# A nanobody interface on a nucleotidyl transferase domain

The target, a polymerase nucleotidyl transferase domain-containing protein from Bacteroidota: MLDREQILNYLSANKAYFTSKYYVDKIGITGSFSRGDYTKNSDIDIVVFFNKEAKNNRIFRLYINLQEELEKHFHRNIDIIVNGKVLPAFQDKVLKETQYV

The starting binder, a 126-residue nanobody: QVQLVESGGGPVEAGGSLRLSCAASGRTDSIKAFAWFRQAPGKEREFLSVLIWRVDLTSIADSVKGRFTMSRDPAKITVYLQMNGLKPEDTAVYYCAALSRSNRGSYFDPENYKDWGQGTQVTVSS

Predicted structure:
């Protein structure tokens, strides 16, 4: 069964790949997988910082391509949260719960 | 289920502007993205724009880039389509649609959207 450590190990092992292909600066997990209260059907909540080389007009495509790749790998719905694009009411909770690799 | 209500359509002179609204209600926590499509008489629905709800990321179709912009009001669970420099060829019924978080298909394909508004008519006179 998919667990928190499997997700973190995959993200860590592939961080250079995400940086090169998707211009990722930081990547981590938040939500139920970070808190430990996930189930076998829980969505995976991923936090991403794109570096400034990711131009604004490309971020939409980077976002959907990264989401699709992670969904294909994990066979789960992936919610990607982009830093600087989070509703202010969520910002503190996301930062507190996020575990980066 | 999600219910979507469009408003803001109507007659407008060429060169004018309109702002369409789409208010969502019901199971809105299931919405991953909102999109605007339009359909002119005798034509297929045309993708105009999409907004990914949680991250406020948008994409605009090349045919209307520079003239149309999409935005949201998260407090009202509402998306907008600002249409400037309107032309007679923009005459169509404009639809708001919502993409479910469970759908993994393309954001640009109307067949992947299960929740649709009734449409609002935009008529641009010369």
């Amino acid at each position: 069964m998919l667990d928190r450590e499997q997700i973190l190990n995959y993200l860590s092992a592939n961080k250079a790949y995400f940086t090169s292909k998707y211009y990722v600066d930081k990547i981590g997990i938040t939500g139920s997988f970070s808190r430990g209260d996930y189930t076998k059907n829980s969505d995976i909540d991923i936090v991403v910082f794109f570096n400034k080389e990711a131009k604004n007009n490309r971020i939409f495509r980077l976002y959907i391509n990264l989401q699709e790749e992670l969904e294909k790998h994990f066979h789960r719905n992936i919610d990607i949260i982009v830093n600087g694009k989070v509703l202010p009411a969520f910002q503190d909770k996301v930062l507190k719960e996020t575990q980066y690799v | 289920q999600v219910q979507l209500v469009e408003s803001g359509g109507g007659p407008v002179e060429a060169g004018g502007s309109l702002r369409l609204s789409c208010a969502a209600s019901g199971r809105t926590d299931s919405i991953k993205a909102f999109a605007w499509f339009r359909q002119a008489p005798g034509k297929e629905r045309e993708f105009l724009s999409v907004l990914i709800w949680r991250v406020d990321l948008t994409s605009i179709a090349d045919s209307v880039k520079g003239r149309f912009t999409m935005s949201r009001d998260p407090a009202k669970i509402t998306v907008y389509l600002q249409m400037n420099g309107l032309k007679p060829e923009d005459t169509a019924v404009y639809y708001c649609a919502a993409l479910s978080r469970s759908n993994r298909g393309s954001y640009f394909d109307p067949e992947n959207y299960k929740d649709w508004g009734q449409g609002t008519q935009v008529t641009v006179s010369s």

The site has a hydrophobic patch, formed by target Ile59, Phe60, Tyr63 and Ile64 on a helix and target Ile81 and Val82 on a strand. Its polar part includes target Gln67, Glu71, Asn77, Asp43, Asp45 and Asp79.

Numbering is sequential along each chain and follows no antibody scheme. Residues belong to the binder unless marked as the target's. All structures and outcomes here are computed, so they are plausible but untested by experiment.

## CDR2 and the hydrophobic patch

Trial 1. If we make Thr58Tyr and Ser102Gln, do we lose affinity?

Result: No, predicted affinity is kept. Position 58 in CDR2 only grazes target Phe60, even as tyrosine, and position 102 in CDR3 makes no stable contact in either form. The starting design remains the running best.

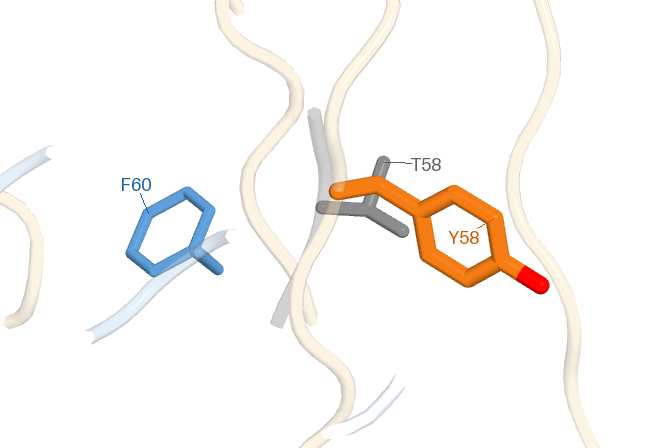
Thr58Tyr beside target Phe60, with the old side chain gray, the new one orange and the target blue. Dashes in these pictures mark polar contacts in a single prediction; some don't hold up in repeat predictions, and the text doesn't count them.

Trial 2. Is binding lower or higher after Val55Asn and Leu57Val?

Result: Lower, as modelled. Val55 rests against target Tyr63, Ile81 and Val82, and Leu57 against target Ile59, Tyr63 and Lys85. The variant cannot be placed reliably, so its contacts are unknown. A polar amide and a shorter side chain may cover this largely nonpolar surface poorly.

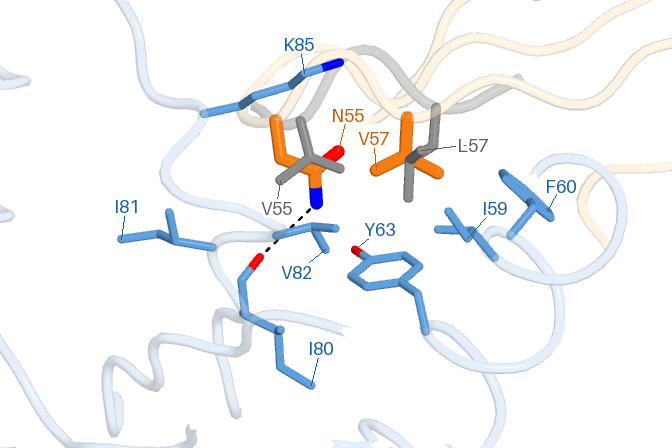
Val55Asn and Leu57Val near target Ile59, Tyr63, Ile81, Val82 and Lys85.

## CDR1, CDR2 and the target helix

Trial 3. With Lys32Arg and Asn112Ser, is binding tightened or loosened?

Result: Tightened, by the look of the prediction, and this becomes the running best. Lys32 in CDR1 has no lasting partner, whereas Arg32 forms a salt bridge with target Glu71, perhaps helped by its longer reach. Position 112 stays out of contact. Elsewhere, Arg54 gains a salt bridge with target Asp45 and Arg101 a backbone hydrogen bond to target Asn77, while Val55 leaves target Val82. Arg32 is the likelier contributor, though it is not tested alone.

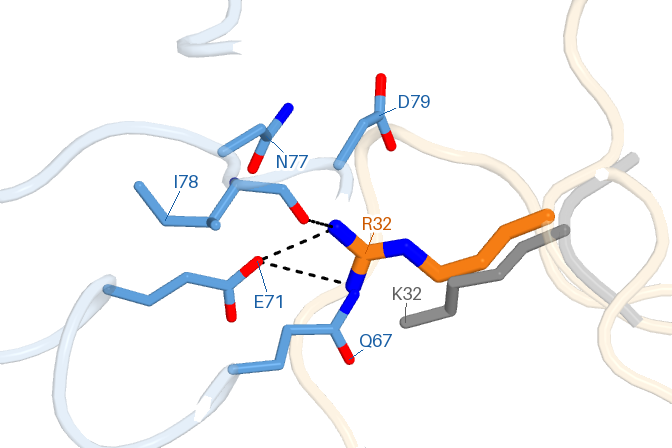
Lys32Arg near target Gln67, Glu71 and Asp79.

Trial 4. Do Val55Gly, Leu57Ile and Tyr107Arg reduce the binder's affinity?

Result: Yes, computed affinity seems to decrease. Val55 lies against target Tyr63, Ile81 and Lys85, whereas glycine only skims the surface. Ile57 and Arg107 keep their predecessors' partners, and both add target Phe60. Losing the valine side chain is therefore a plausible cause, although contacts also shift elsewhere.

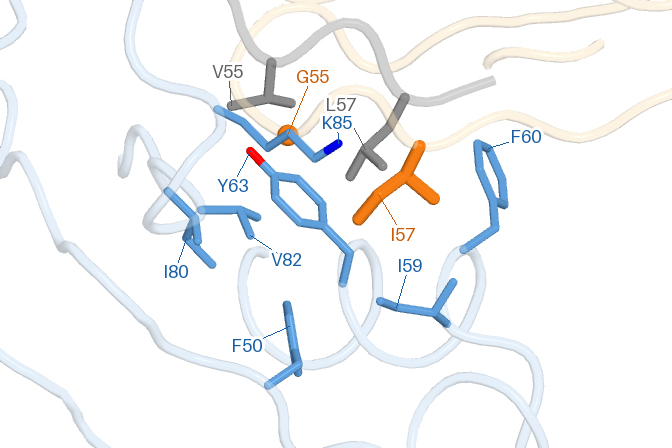
Leu57Ile and Val55Gly near target Ile59, Phe60, Tyr63 and Lys85.

Trial 5. Given Arg32Lys and Ile52Leu, would the binder hold the target more firmly?

Result: No, less firmly, according to the prediction. Leu52 meets target Phe60 and Tyr63 just as isoleucine does, but Lys32 gives up the bridge to target Glu71. The bonds that Arg54 and Arg101 acquire in trial 3 also disappear, as does Val55's contact with target Ile81.

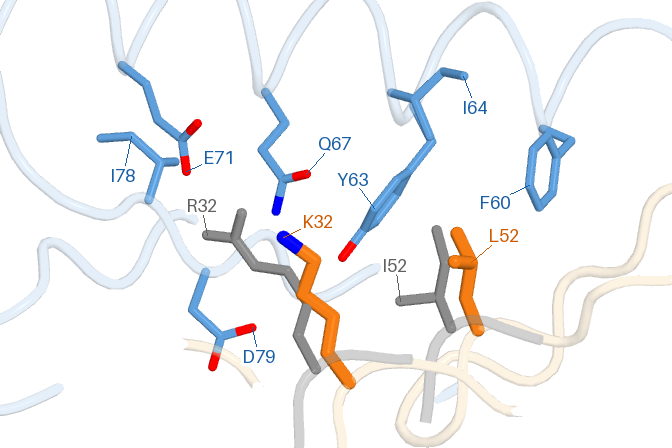
Ile52Leu and Arg32Lys near target Phe60, Tyr63 and Glu71.

Trial 6. Does the variant with Arg32Lys and Asp56Gly outperform the running best?

Result: No, it is predicted to underperform. Lys32 merely brushes target Gln67 and Glu71, and Gly56 loses a marginal contact with target Lys85. Both variants that restore lysine fare worse, suggesting that arginine's broad guanidinium group matters beyond its positive charge.

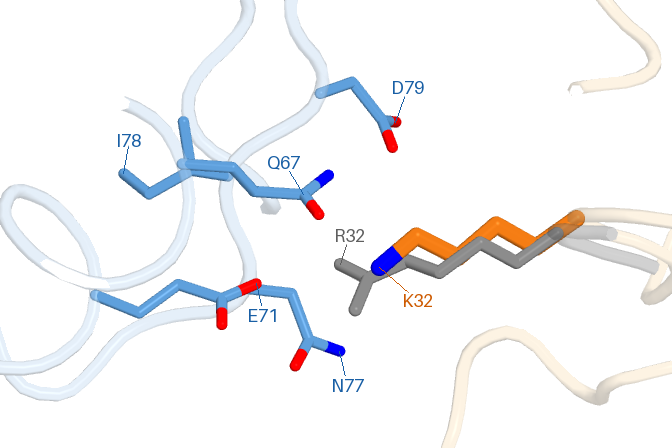
Arg32Lys near target Gln67, Glu71 and Asn77.

## CDR3 and its neighbours

Trial 7. If we make Arg104Asn and Phe108Trp, do we lose affinity?

Result: Yes, predicted affinity falls sharply. Arg104 leans on target Glu71 and hydrogen-bonds to target Asn77, and the shorter asparagine does neither. Phe108 contacts target Phe60 and Ile64, but the bulkier tryptophan keeps only the first. Lost reach, poorer fit or both could be responsible.

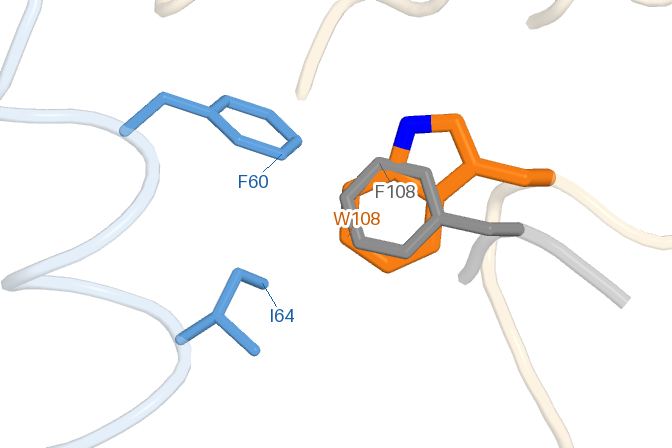
Phe108Trp beside target Phe60 and Ile64.

Trial 8. Is binding lower or higher after Ser102Gly and Tyr107His?

Result: Lower, in the model. His107 still lies against target Ile64 but lacks tyrosine's hydrogen bond to target Gln67, probably because it is shorter. Position 102 grazes target Asn77 either way, yet Arg101 and Arg104 both lose their hydrogen bonds to that residue. Glycine may loosen the loop between them.

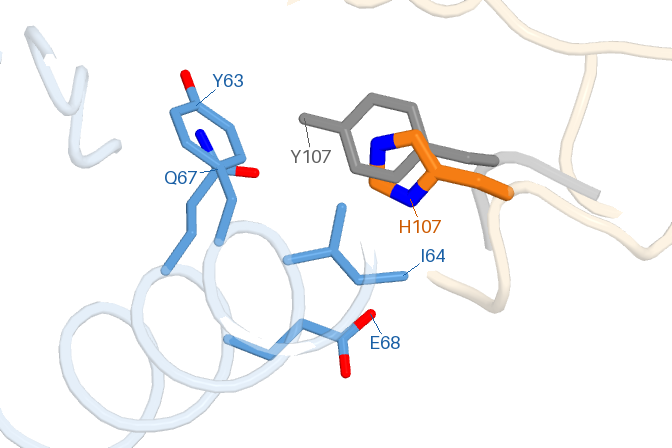
Tyr107His near target Ile64 and Gln67.

Trial 9. With Asp56Thr and Arg101Gly, is binding tightened or loosened?

Result: Greatly loosened, the prediction suggests. Gly101 forfeits salt bridges with target Asp43 and Asp79 and the backbone bond to target Asn77, while position 56 keeps its faint contact with target Lys85. Arg32 picks up target Asp79, but this apparently cannot replace an arginine that spans both carboxylates.

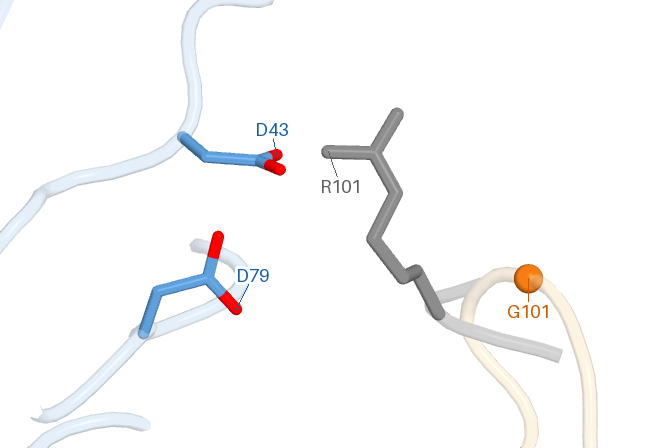
Arg101Gly beside target Asp43 and Asp79.

Trial 10. Do Asp56Gly, Leu99Lys and Pro110Glu reduce the binder's affinity?

Result: No, computed affinity seems to increase, and all three join the running best. None of the new residues contacts the target consistently, and Val55 slips off target Ile81. The contacts do not explain the gain.

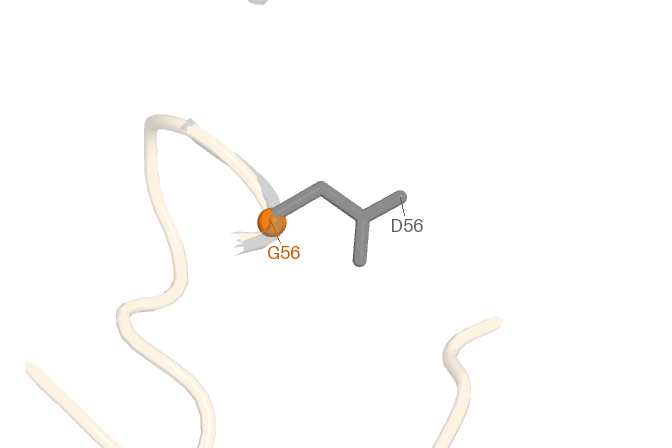
Asp56Gly, with no target residue close enough to show.

Trial 11. Given Val50Trp and Arg101Tyr, would the binder hold the target more firmly?

Result: No, its predicted hold is far weaker. In the running best, Val50 sits against target Phe60 and Arg101 pairs with target Asp43. The variant has no dependable placement. Tryptophan may crowd the valine's space, and neutral tyrosine cannot form a salt bridge.

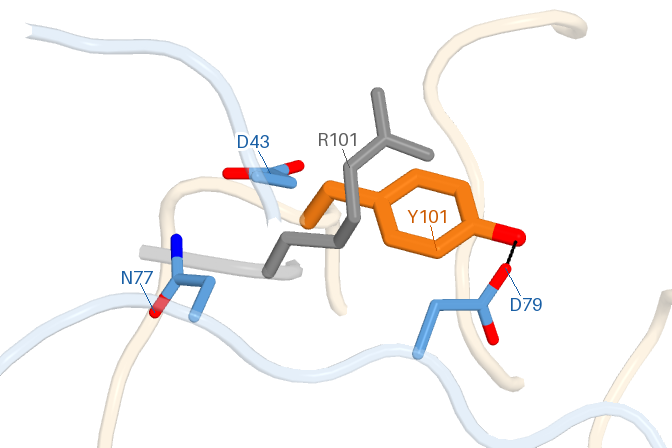
Arg101Tyr near target Asp43, Asn77 and Asp79.

## Across the target's strand and helix

Trial 12. Does the variant with Arg54His and Val55Lys outperform the running best?

Result: No, it is expected to bind much more weakly. Arg54 bridges target Asp45 and Asp79 and lies along target Ile81, while Val55 meets target Tyr63. The variant's position is too uncertain to assign contacts. Histidine probably lacks the reach and charge for the aspartates, and lysine brings a charge to a nonpolar spot.

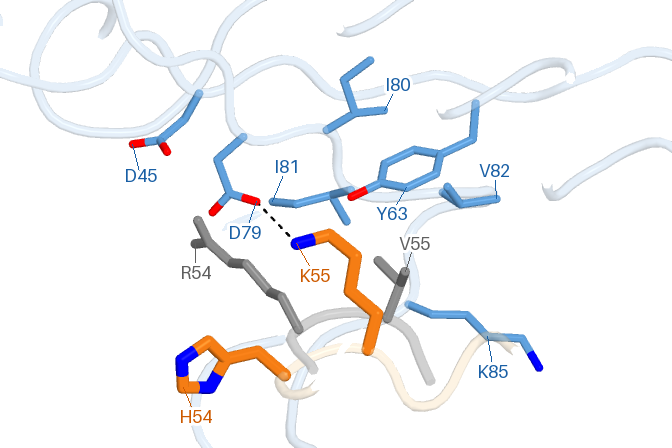
Val55Lys and Arg54His near target Asp45, Tyr63, Asp79 and Ile81.

Trial 13. If we make Arg32Glu and Phe108Leu, do we lose affinity?

Result: Yes, modelled affinity falls steeply. Glu32 loses the bridge to target Glu71, which probably repels it, and a hydrogen bond to the backbone of target Ile78. Leu108 keeps none of phenylalanine's contacts with target Phe60, Arg61 and Ile64, suggesting that hydrophobicity alone is insufficient there. Arg101 also parts from target Asp43.

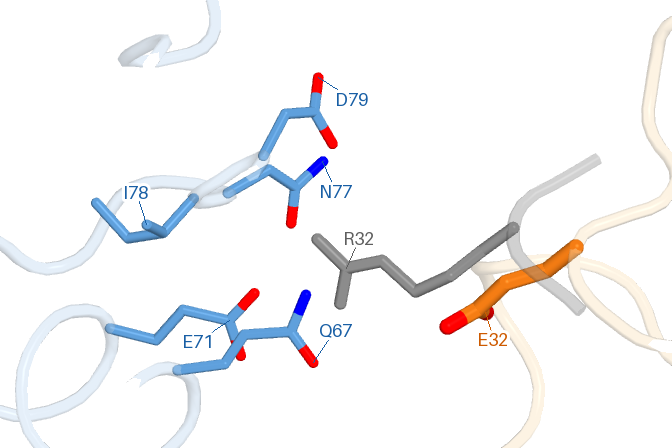
Arg32Glu near target Glu71, Ile78 and Asp79.

Trial 14. Is binding lower or higher after Val55Ala and Phe108Ser?

Result: Much lower, as computed. Ala55 still reaches target Tyr63, but the small, polar Ser108 lets go of target Phe60, Arg61 and Ile64. The missing ring is the likelier cause, though alanine may contribute.

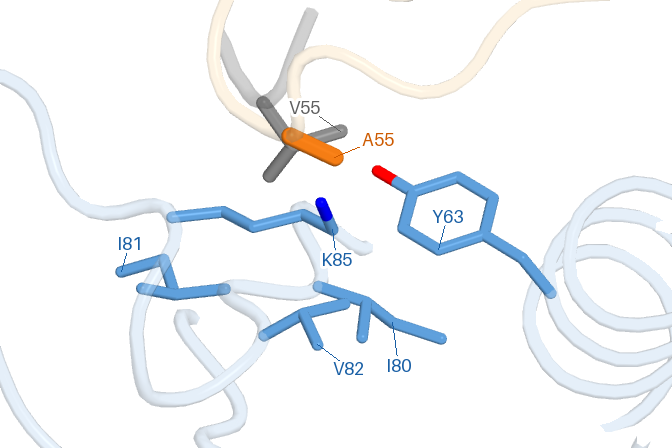
Val55Ala near target Tyr63, Ile81 and Val82.

Trial 15. With Phe34Leu and Lys114Ser, is binding tightened or loosened?

Result: Tightened, going by the model, and both are carried into the running best. Neither position has a stable target contact before or after, so the effect is presumably indirect. Val55 regains target Ile81 and Arg104 settles against target Glu71 and Arg76, while Phe108 leaves target Arg61.

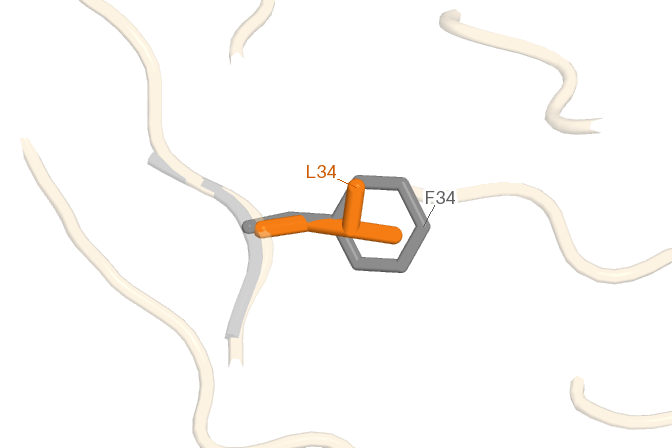
Phe34Leu, with no target residue near enough to draw.

Trial 16. Do Arg54Asn and Tyr107Leu reduce the binder's affinity?

Result: Yes, predicted affinity seems to decrease greatly. Asn54 trades a salt bridge with target Asp79 and packing against target Ile81 for hydrogen bonds to target Tyr63 and the backbone of target Ile80. Leu107 keeps target Ile64 but cannot hydrogen-bond to target Gln67, and Arg104 loses target Arg76 and Asn77. The new neutral bonds apparently fail to offset these losses.

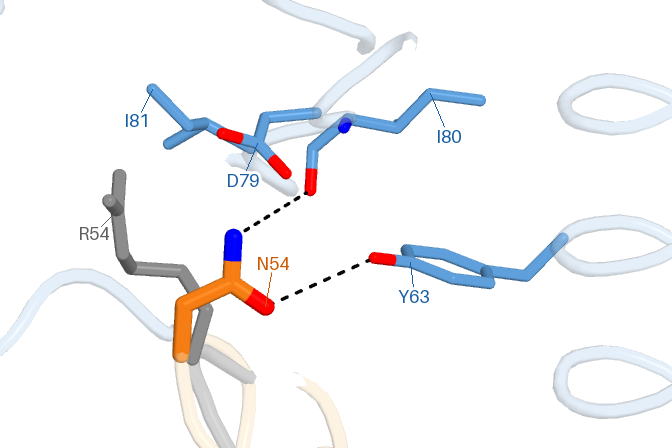
Arg54Asn near target Tyr63, Asp79, Ile80 and Ile81.

## The whole interface

The overall best comes from trial 15 and is predicted to bind far better than the start. It carries Lys32Arg, Phe34Leu, Asp56Gly, Leu99Lys, Pro110Glu, Asn112Ser and Lys114Ser.

Its sequence: QVQLVESGGGPVEAGGSLRLSCAASGRTDSIRALAWFRQAPGKEREFLSVLIWRVGLTSIADSVKGRFTMSRDPAKITVYLQMNGLKPEDTAVYYCAAKSRSNRGSYFDEESYSDWGQGTQVTVSS

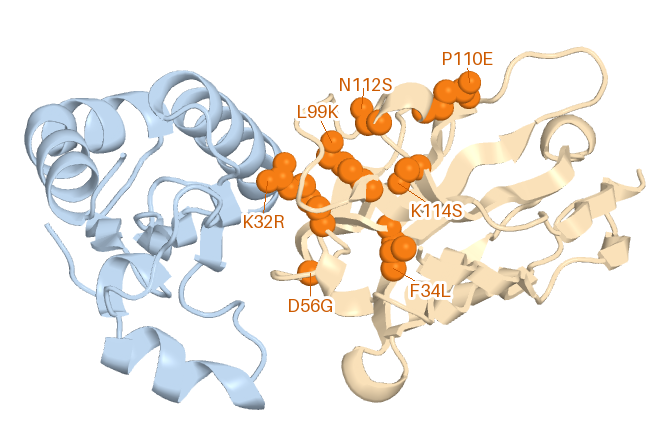
The final complex, with the target pale blue, the binder pale orange and the substituted side chains as orange spheres.

The predictions favor arginines facing the polar part of the site: Arg32 at target Glu71, Arg54 and Arg101 at the target's aspartates, and Arg104 at target Asn77. Over the hydrophobic patch they favor aliphatic side chains at 50, 52, 55 and 57, phenylalanine at 108, and Tyr107, which both covers target Ile64 and hydrogen-bonds to target Gln67.

Because substitutions come in groups, these preferences are inferred. The predictions argue against shortening the arginines or removing or reversing their charge, putting glycine or a polar residue at 55, putting tryptophan at 50, and replacing either CDR3 ring at 107 or 108. They favor preserving that core and varying the positions around it, since every gain comes from changing residues with little or no prior contact.